Student: What surface does this binder cover? The target is the protein component of ribonuclease P from Cyanobacteriota, and the binder is a 63-residue minibinder.

Target sequence: MGLPSRHRLKRRWDFQSVYQQGIRRSSLNLIIRALPRTDNSSDSSIDTKIGISISRKVSKKAVVRNRIKRQIRSAFRDLLPKVSSGWLIVVIVKPSAQECNYEHFLRELEQLFIKAEIIHGH

Starting binder: NESEAIAIAFALYDKLAKENPEEALEAALALLDELVERGELSEETREELEVEFEDLLEEEMEQ

Structure prediction before any mutation:
Amino acid sequence: MGLPSRHRLKRRWDFQSVYQQGIRRSSLNLIIRALPRTDNSSDSSIDTKIGISISRKVSKKAVVRNRIKRQIRSAFRDLLPKVSSGWLIVVIVKPSAQECNYEHFLRELEQLFIKAEIIHGH
Amino acid sequence: NESEAIAIAFALYDKLAKENPEEALEAALALLDELVERGELSEETREELEVEFEDLLEEEMEQ
Repeated sequence: MGLPSRHRLKRRWDFQSVYQQGIRRSSLNLIIRALPRTDNSSDSSIDTKIGISISRKVSKKAVVRNRIKRQIRSAFRDLLPKVSSGWLIVVIVKPSAQECNYEHFLRELEQLFIKAEIIHGH
Repeated sequence: NESEAIAIAFALYDKLAKENPEEALEAALALLDELVERGELSEETREELEVEFEDLLEEEMEQ
């Protein structure tokens, strides 16, 4: 069971908007750009959505890049109970992430979300 | 400004990718380099957009 479609960032325009206007936070292996929905429309603000950007510089093997995407989506799914609604998030994977496992991604993603106030900390 | 630079880069990629995604990537990266030289785009954003465009190229080549 993967991450539900309502939590996946899919539209090119949403990606562009996040890069244009999103806040940026960085960790050892990941960068996020995150954009809160600020319009008064109610139709798009309910579910926080995540997209993952990963290049061949991380690994030339597609199987490795897809594993990393799956691990990050799983980490996000496990964080969902703590995650505020209404965010568009792009996770950008650094080359150092090739050596990370699920636990590394979970820890770093939570740390980044706290820094961005997507998750409220202690 | 940086927001306009980003929009122009996406528009260029999208326009060219219909015919040749690899050429679209090369053109987009050249534009990003020019925008950095002109002070209109940060190196950090340039690097992140390179990752995004490479990921887009991979998706299109899977088709």

Tutor: It covers a target helix bearing F15, Q16, Y19 and Q20, along with neighbouring strands and a loop. The site is rich in positive charge, including the target's R12, R24, R33, K57 and K69. The binder meets it with helices 1 and 3. Structures and outcomes alike are computed: each verdict comes from a model's rating of the interface, not from an assay.

Student: Each variant is compared with the best design so far, the parent sequence. What does E50Q in binder helix 3 do?

Tutor: Predicted binding is unchanged. E50 forms a salt bridge with target K57, whereas glutamine finds no lasting partner, which suggests that the bridge contributes little. The parent sequence keeps E50.

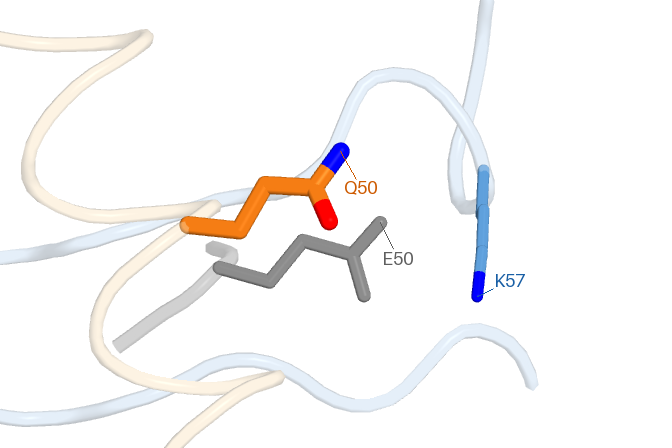
E50Q beside target K57, with the old side chain gray, the new one orange and target residues blue. Each close-up shows one of several predicted models, with close polar atoms joined by dashes; the text counts only contacts that most of the models share.

Student: What about F10E, in helix 1?

Tutor: It is predicted to be very harmful. F10 rests against target R12 and Q16, and with glutamate the binder cannot be placed reliably. An acid near arginine might look attractive, but the ring's broad packing surface probably matters more. F10 stays.

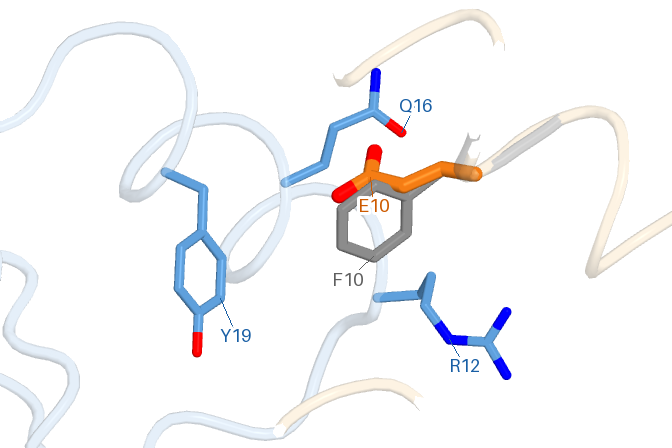
F10E laid onto the earlier design's pose, with target R12, Q16 and Y19.

Student: And E52L together with L56W, both in helix 3?

Tutor: Predicted binding is much stronger, and both mutations enter the parent sequence. L52 gives up glutamate's hydrogen bonds to target Y19 and S53 but still lies against F15 and Y19. W56 keeps leucine's contact with target R12 and also reaches F15. Binder F10 shifts from R12 to F15 and binder E48 meets Y19, while salt bridges to target K57 and K69 disappear. The target's aromatic patch seems to prefer nonpolar cover, though neither mutation can be credited alone.

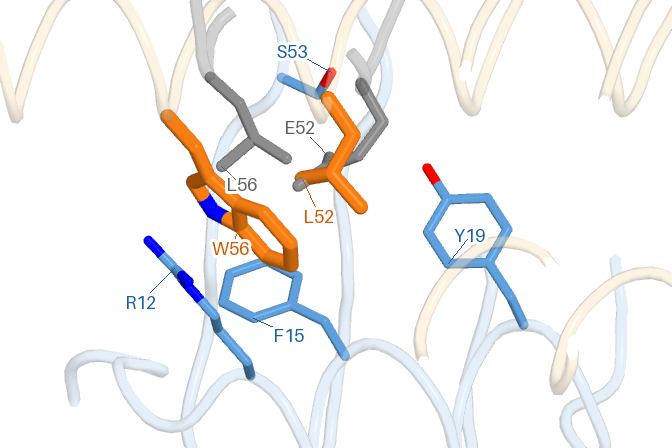
E52L and L56W with target R12, F15, Y19 and S53.

Student: How does Y13D in helix 1 fare alongside E48M in helix 3?

Tutor: The pair is a large predicted loss and is dropped. Y13 only grazes target R12, while E48 forms salt bridges with target R24 and R33 and touches Y19 and I92. The variant has no dependable binding position. Removing those bridges is a plausible cause, but Y13D could contribute too.

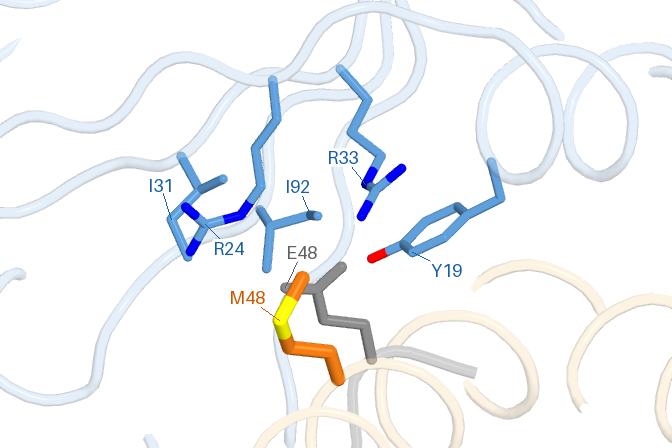
E48M with target Y19, R24, I31, R33 and I92.

Student: What happens with L49F, in helix 3?

Tutor: Predicted binding is sharply reduced, so leucine stays. L49 sits against target Y19, and with phenylalanine the model finds no convincing arrangement of the complex. Both side chains are hydrophobic, so size or shape is the likely problem.

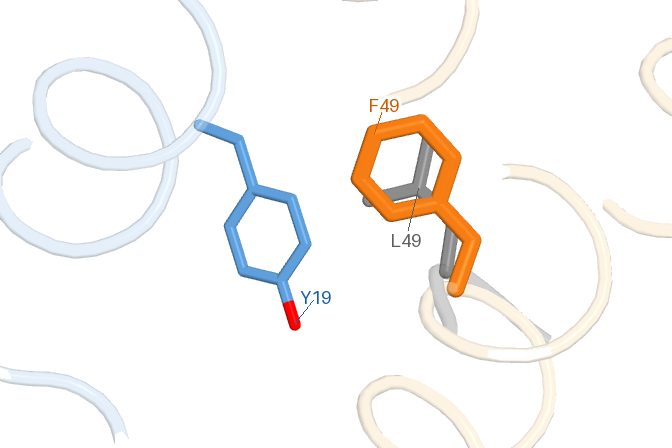
L49F beside target Y19.

Student: E44K reverses a charge on helix 3. What follows?

Tutor: It is predicted to be neutral. The salt bridge to target R24 goes, yet lysine lies against that arginine despite their like charges. Elsewhere, binder E59 gains a bridge to target K69, while binder E58 loses one to R56 and binder E48 leaves Y19. The bridge at position 44 appears dispensable, but the parent sequence remains as it is.

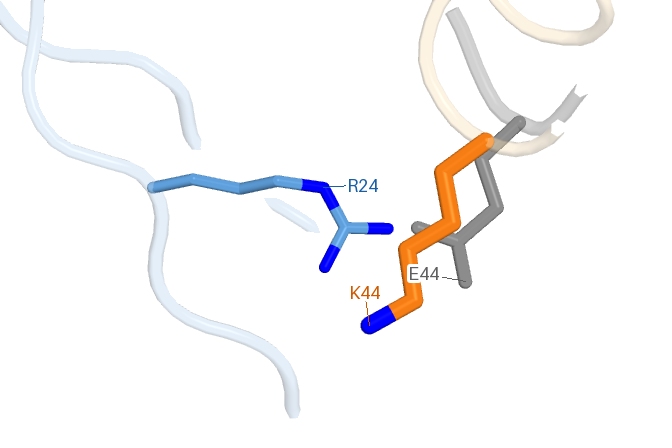
E44K beside target R24.

Student: And T45M, one position along?

Tutor: Predicted binding is improved, and M45 is carried forward. Threonine makes a hydrogen bond to target R33, whereas methionine lies against both R33 and Y19. Its long, flexible side chain probably extends the nonpolar cover over Y19. Binder E44 also packs against target R24 and binder D55 regains its bridge to K69, although binder E48 loses touch with Y19.

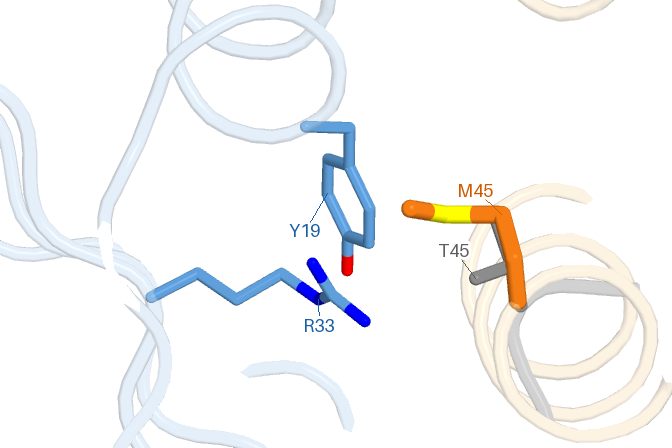
T45M with target Y19 and R33.

Student: What does E48R do?

Tutor: This mutation is predicted to be strongly deleterious and is not kept. E48 pairs with target R24 and R33 and touches I92, but with arginine the binder's placement becomes uncertain. Putting a positive charge beside two arginines probably turns attraction into repulsion, and the added bulk may hurt as well.

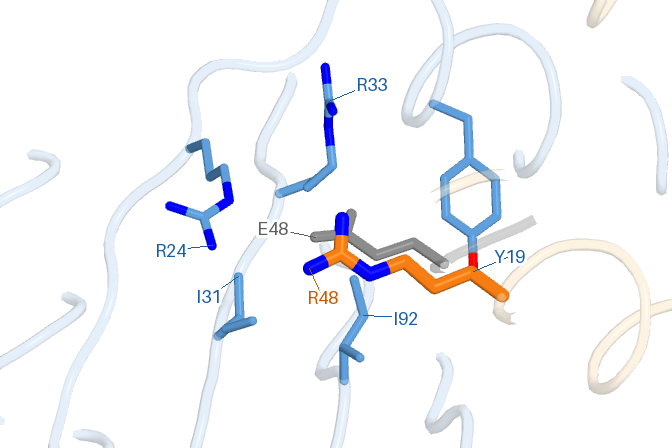
E48R with target Y19, R24, I31, R33 and I92.

Student: How about L49Y?

Tutor: Predicted binding is far weaker, and L49 remains. Tyrosine still contacts target Y19, and helix 3 picks up contacts with target I31, I92 and R12. However, helix 1 loses the hydrogen bond from S3 to target Q20, the packing of I6 on Y19 and that of F10 on F15. Taken with L49F, this suggests that an aromatic ring here is too bulky for both helices to settle on the target.

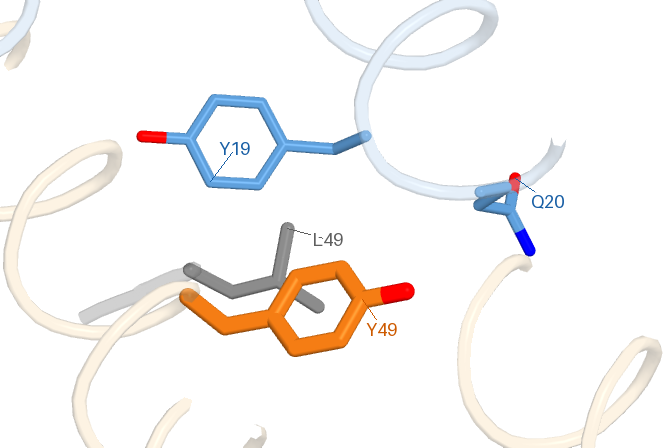
L49Y with target Y19 and Q20.

Student: What comes of combining M45F and E47H in helix 3?

Tutor: Together they are predicted to be harmful, so neither is adopted. F45 touches target Y19 and R33, as methionine does. H47 brushes target K57, where E47 has no regular partner, and binder E44 gains a bridge to R33. These contacts do not explain the loss or show which mutation causes it.

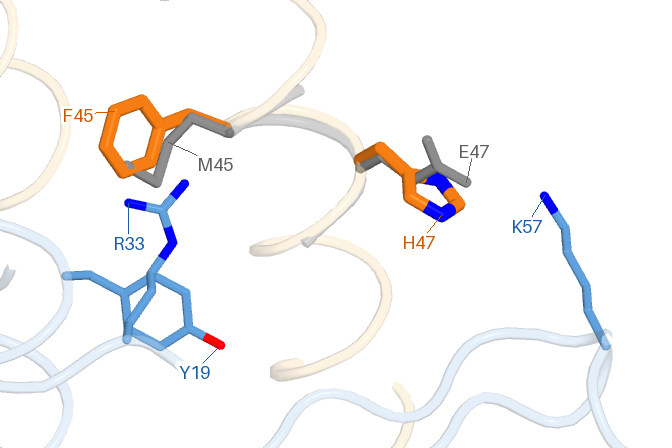
M45F and E47H with target Y19, R33 and K57.

Student: E48D shortens the side chain by one carbon. How does that fare?

Tutor: It brings a predicted gain, and D48 joins the parent sequence. Aspartate keeps the bridges to target R24 and R33 and the contact with I92, and adds packing against R33. Further along the helix, binder V51 meets target I92, E54 hydrogen-bonds to target S55, and D55 rests on target S53. The shorter acid may let helix 3 sit closer while preserving the charge pairing.

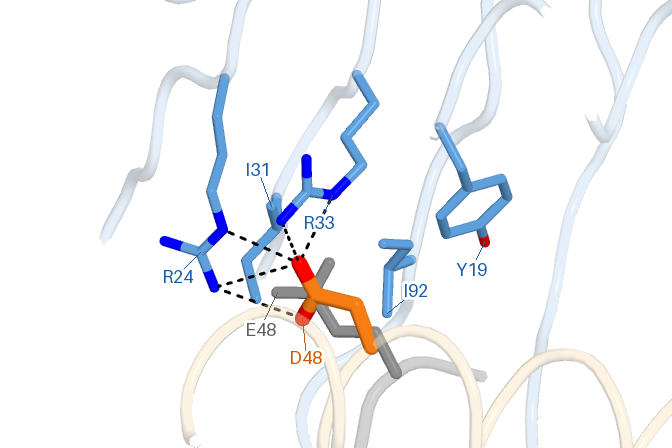
E48D with target Y19, R24, I31, R33 and I92.

Student: What about E50V?

Tutor: It is predicted to be harmless, with no benefit to carry forward. In the current parent sequence E50 again pairs with target K57, and valine makes no persistent contact. As with glutamine, losing this bridge seems to cost little.

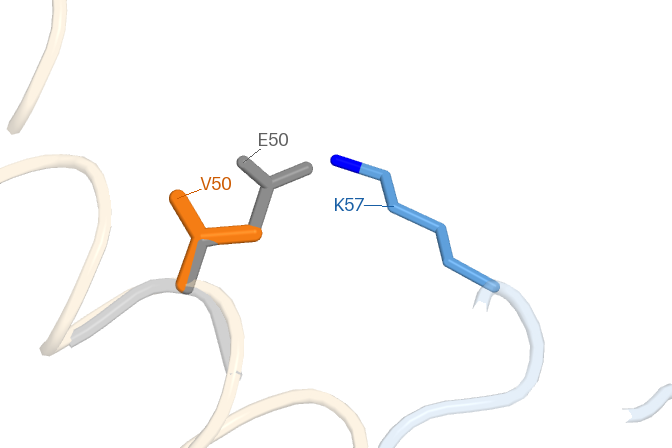
E50V beside target K57.

Student: And S3A with A7G, in helix 1?

Tutor: Predicted binding is essentially unchanged, and the parent sequence stands. A3 loses serine's side-chain hydrogen bond to target Q20, but it keeps the backbone one and packs against that residue. Position 7 only skims target Q16 and Q20, as either alanine or glycine. The serine hydroxyl therefore looks optional.

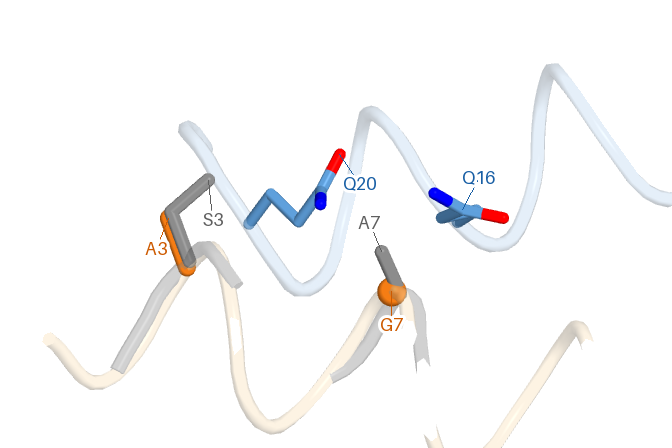
S3A and A7G with target Q16 and Q20.

Student: What is the result of L49A plus E54R, in helix 3?

Tutor: Predicted binding is reduced, and both are left behind. Alanine hardly reaches target Y19, which leucine covers. E54 has a hydrogen bond and packing with target S55 and a bridge to K57, while arginine holds no stable contact. Binder F10 and D48 gain contacts with Y19, but binder I6, F10 and D14 lose theirs with target Y19, F15 and R12, respectively. Poorer packing, the reversed charge or both could be responsible.

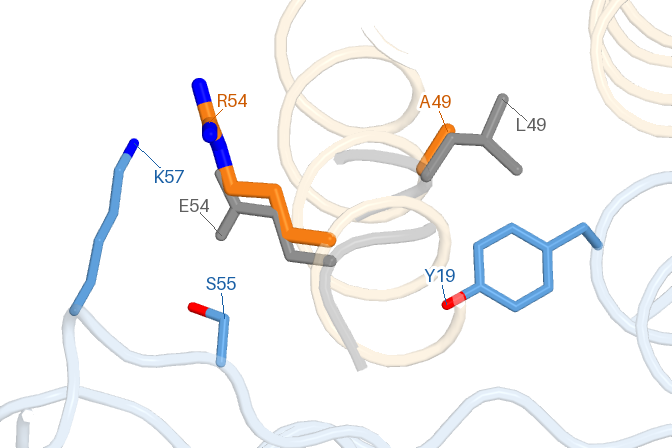
E54R and L49A with target Y19, S55 and K57.

Student: D55E lengthens an acid on helix 3. What does that do?

Tutor: The change is predicted to be neutral, so D55 stays. Either acid touches target S53 and pairs with K69, and the variant adds a contact between binder V51 and target S55. Lysine's flexibility may let it accommodate both lengths.

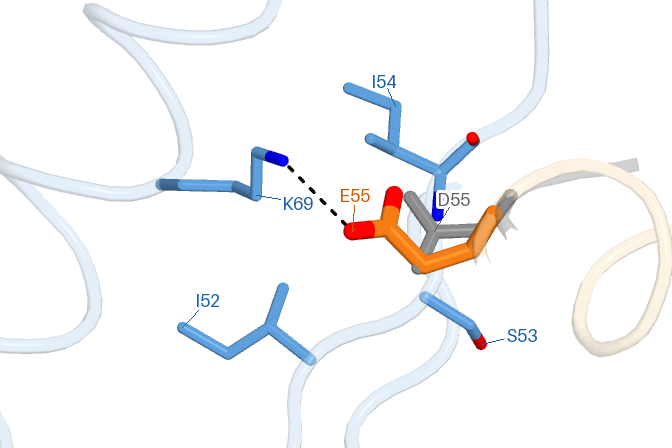
D55E with target I52, S53, I54 and K69.

Student: And E60D, near the end of helix 3?

Tutor: It is predicted to be beneficial and is kept. Aspartate preserves the salt bridge to target R12, which gains binder E59 as a partner and loses binder D14. The shorter side chain may favor a better grouping of acids around R12, though that exchange alone does not clearly explain the gain.

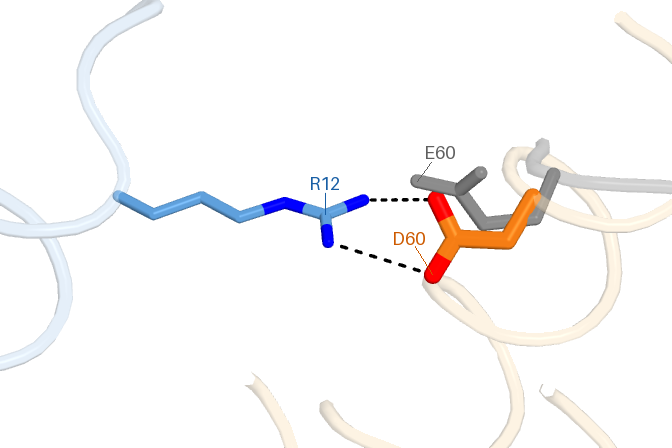
E60D beside target R12.

Student: Which design is best overall?

Tutor: The one carrying T45M, E48D, E52L, L56W and E60D. Its predicted binding is much stronger than that of the starting binder, and its interface is modelled with confidence.

Final binder: NESEAIAIAFALYDKLAKENPEEALEAALALLDELVERGELSEEMREDLEVLFEDWLEEDMEQ

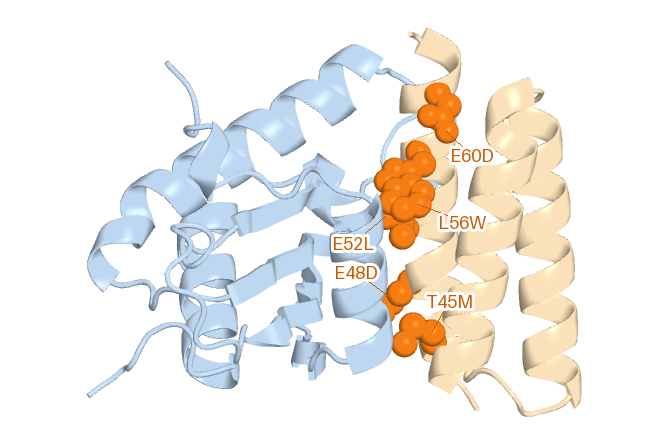
The whole final complex, with the target pale blue, the binder pale orange and side chains that differ from the start as orange spheres.

Student: So what does this target want from a binder?

Tutor: The predictions favor nonpolar cover over target F15 and Y19, supplied by binder F10, M45, L49, L52 and W56, with the last two tested only as a pair. Fit appears to matter as much as hydrophobicity, since position 49 does far better with leucine than with either aromatic ring tried.

Around that patch, they favor acids facing the target's arginines. Aspartate is preferred to glutamate at binder position 48, against R24 and R33, and at position 60, against R12. Salt bridges are not equally valuable, however: those from binder positions 44 and 50 can go with little predicted effect, and position 55 accepts either acid.

The predictions argue against an acid at binder position 10, a positive charge at 48 and an aromatic ring at 49. They also disfavor Y13D with E48M, M45F with E47H, and L49A with E54R, although those warnings apply to each pair as a whole.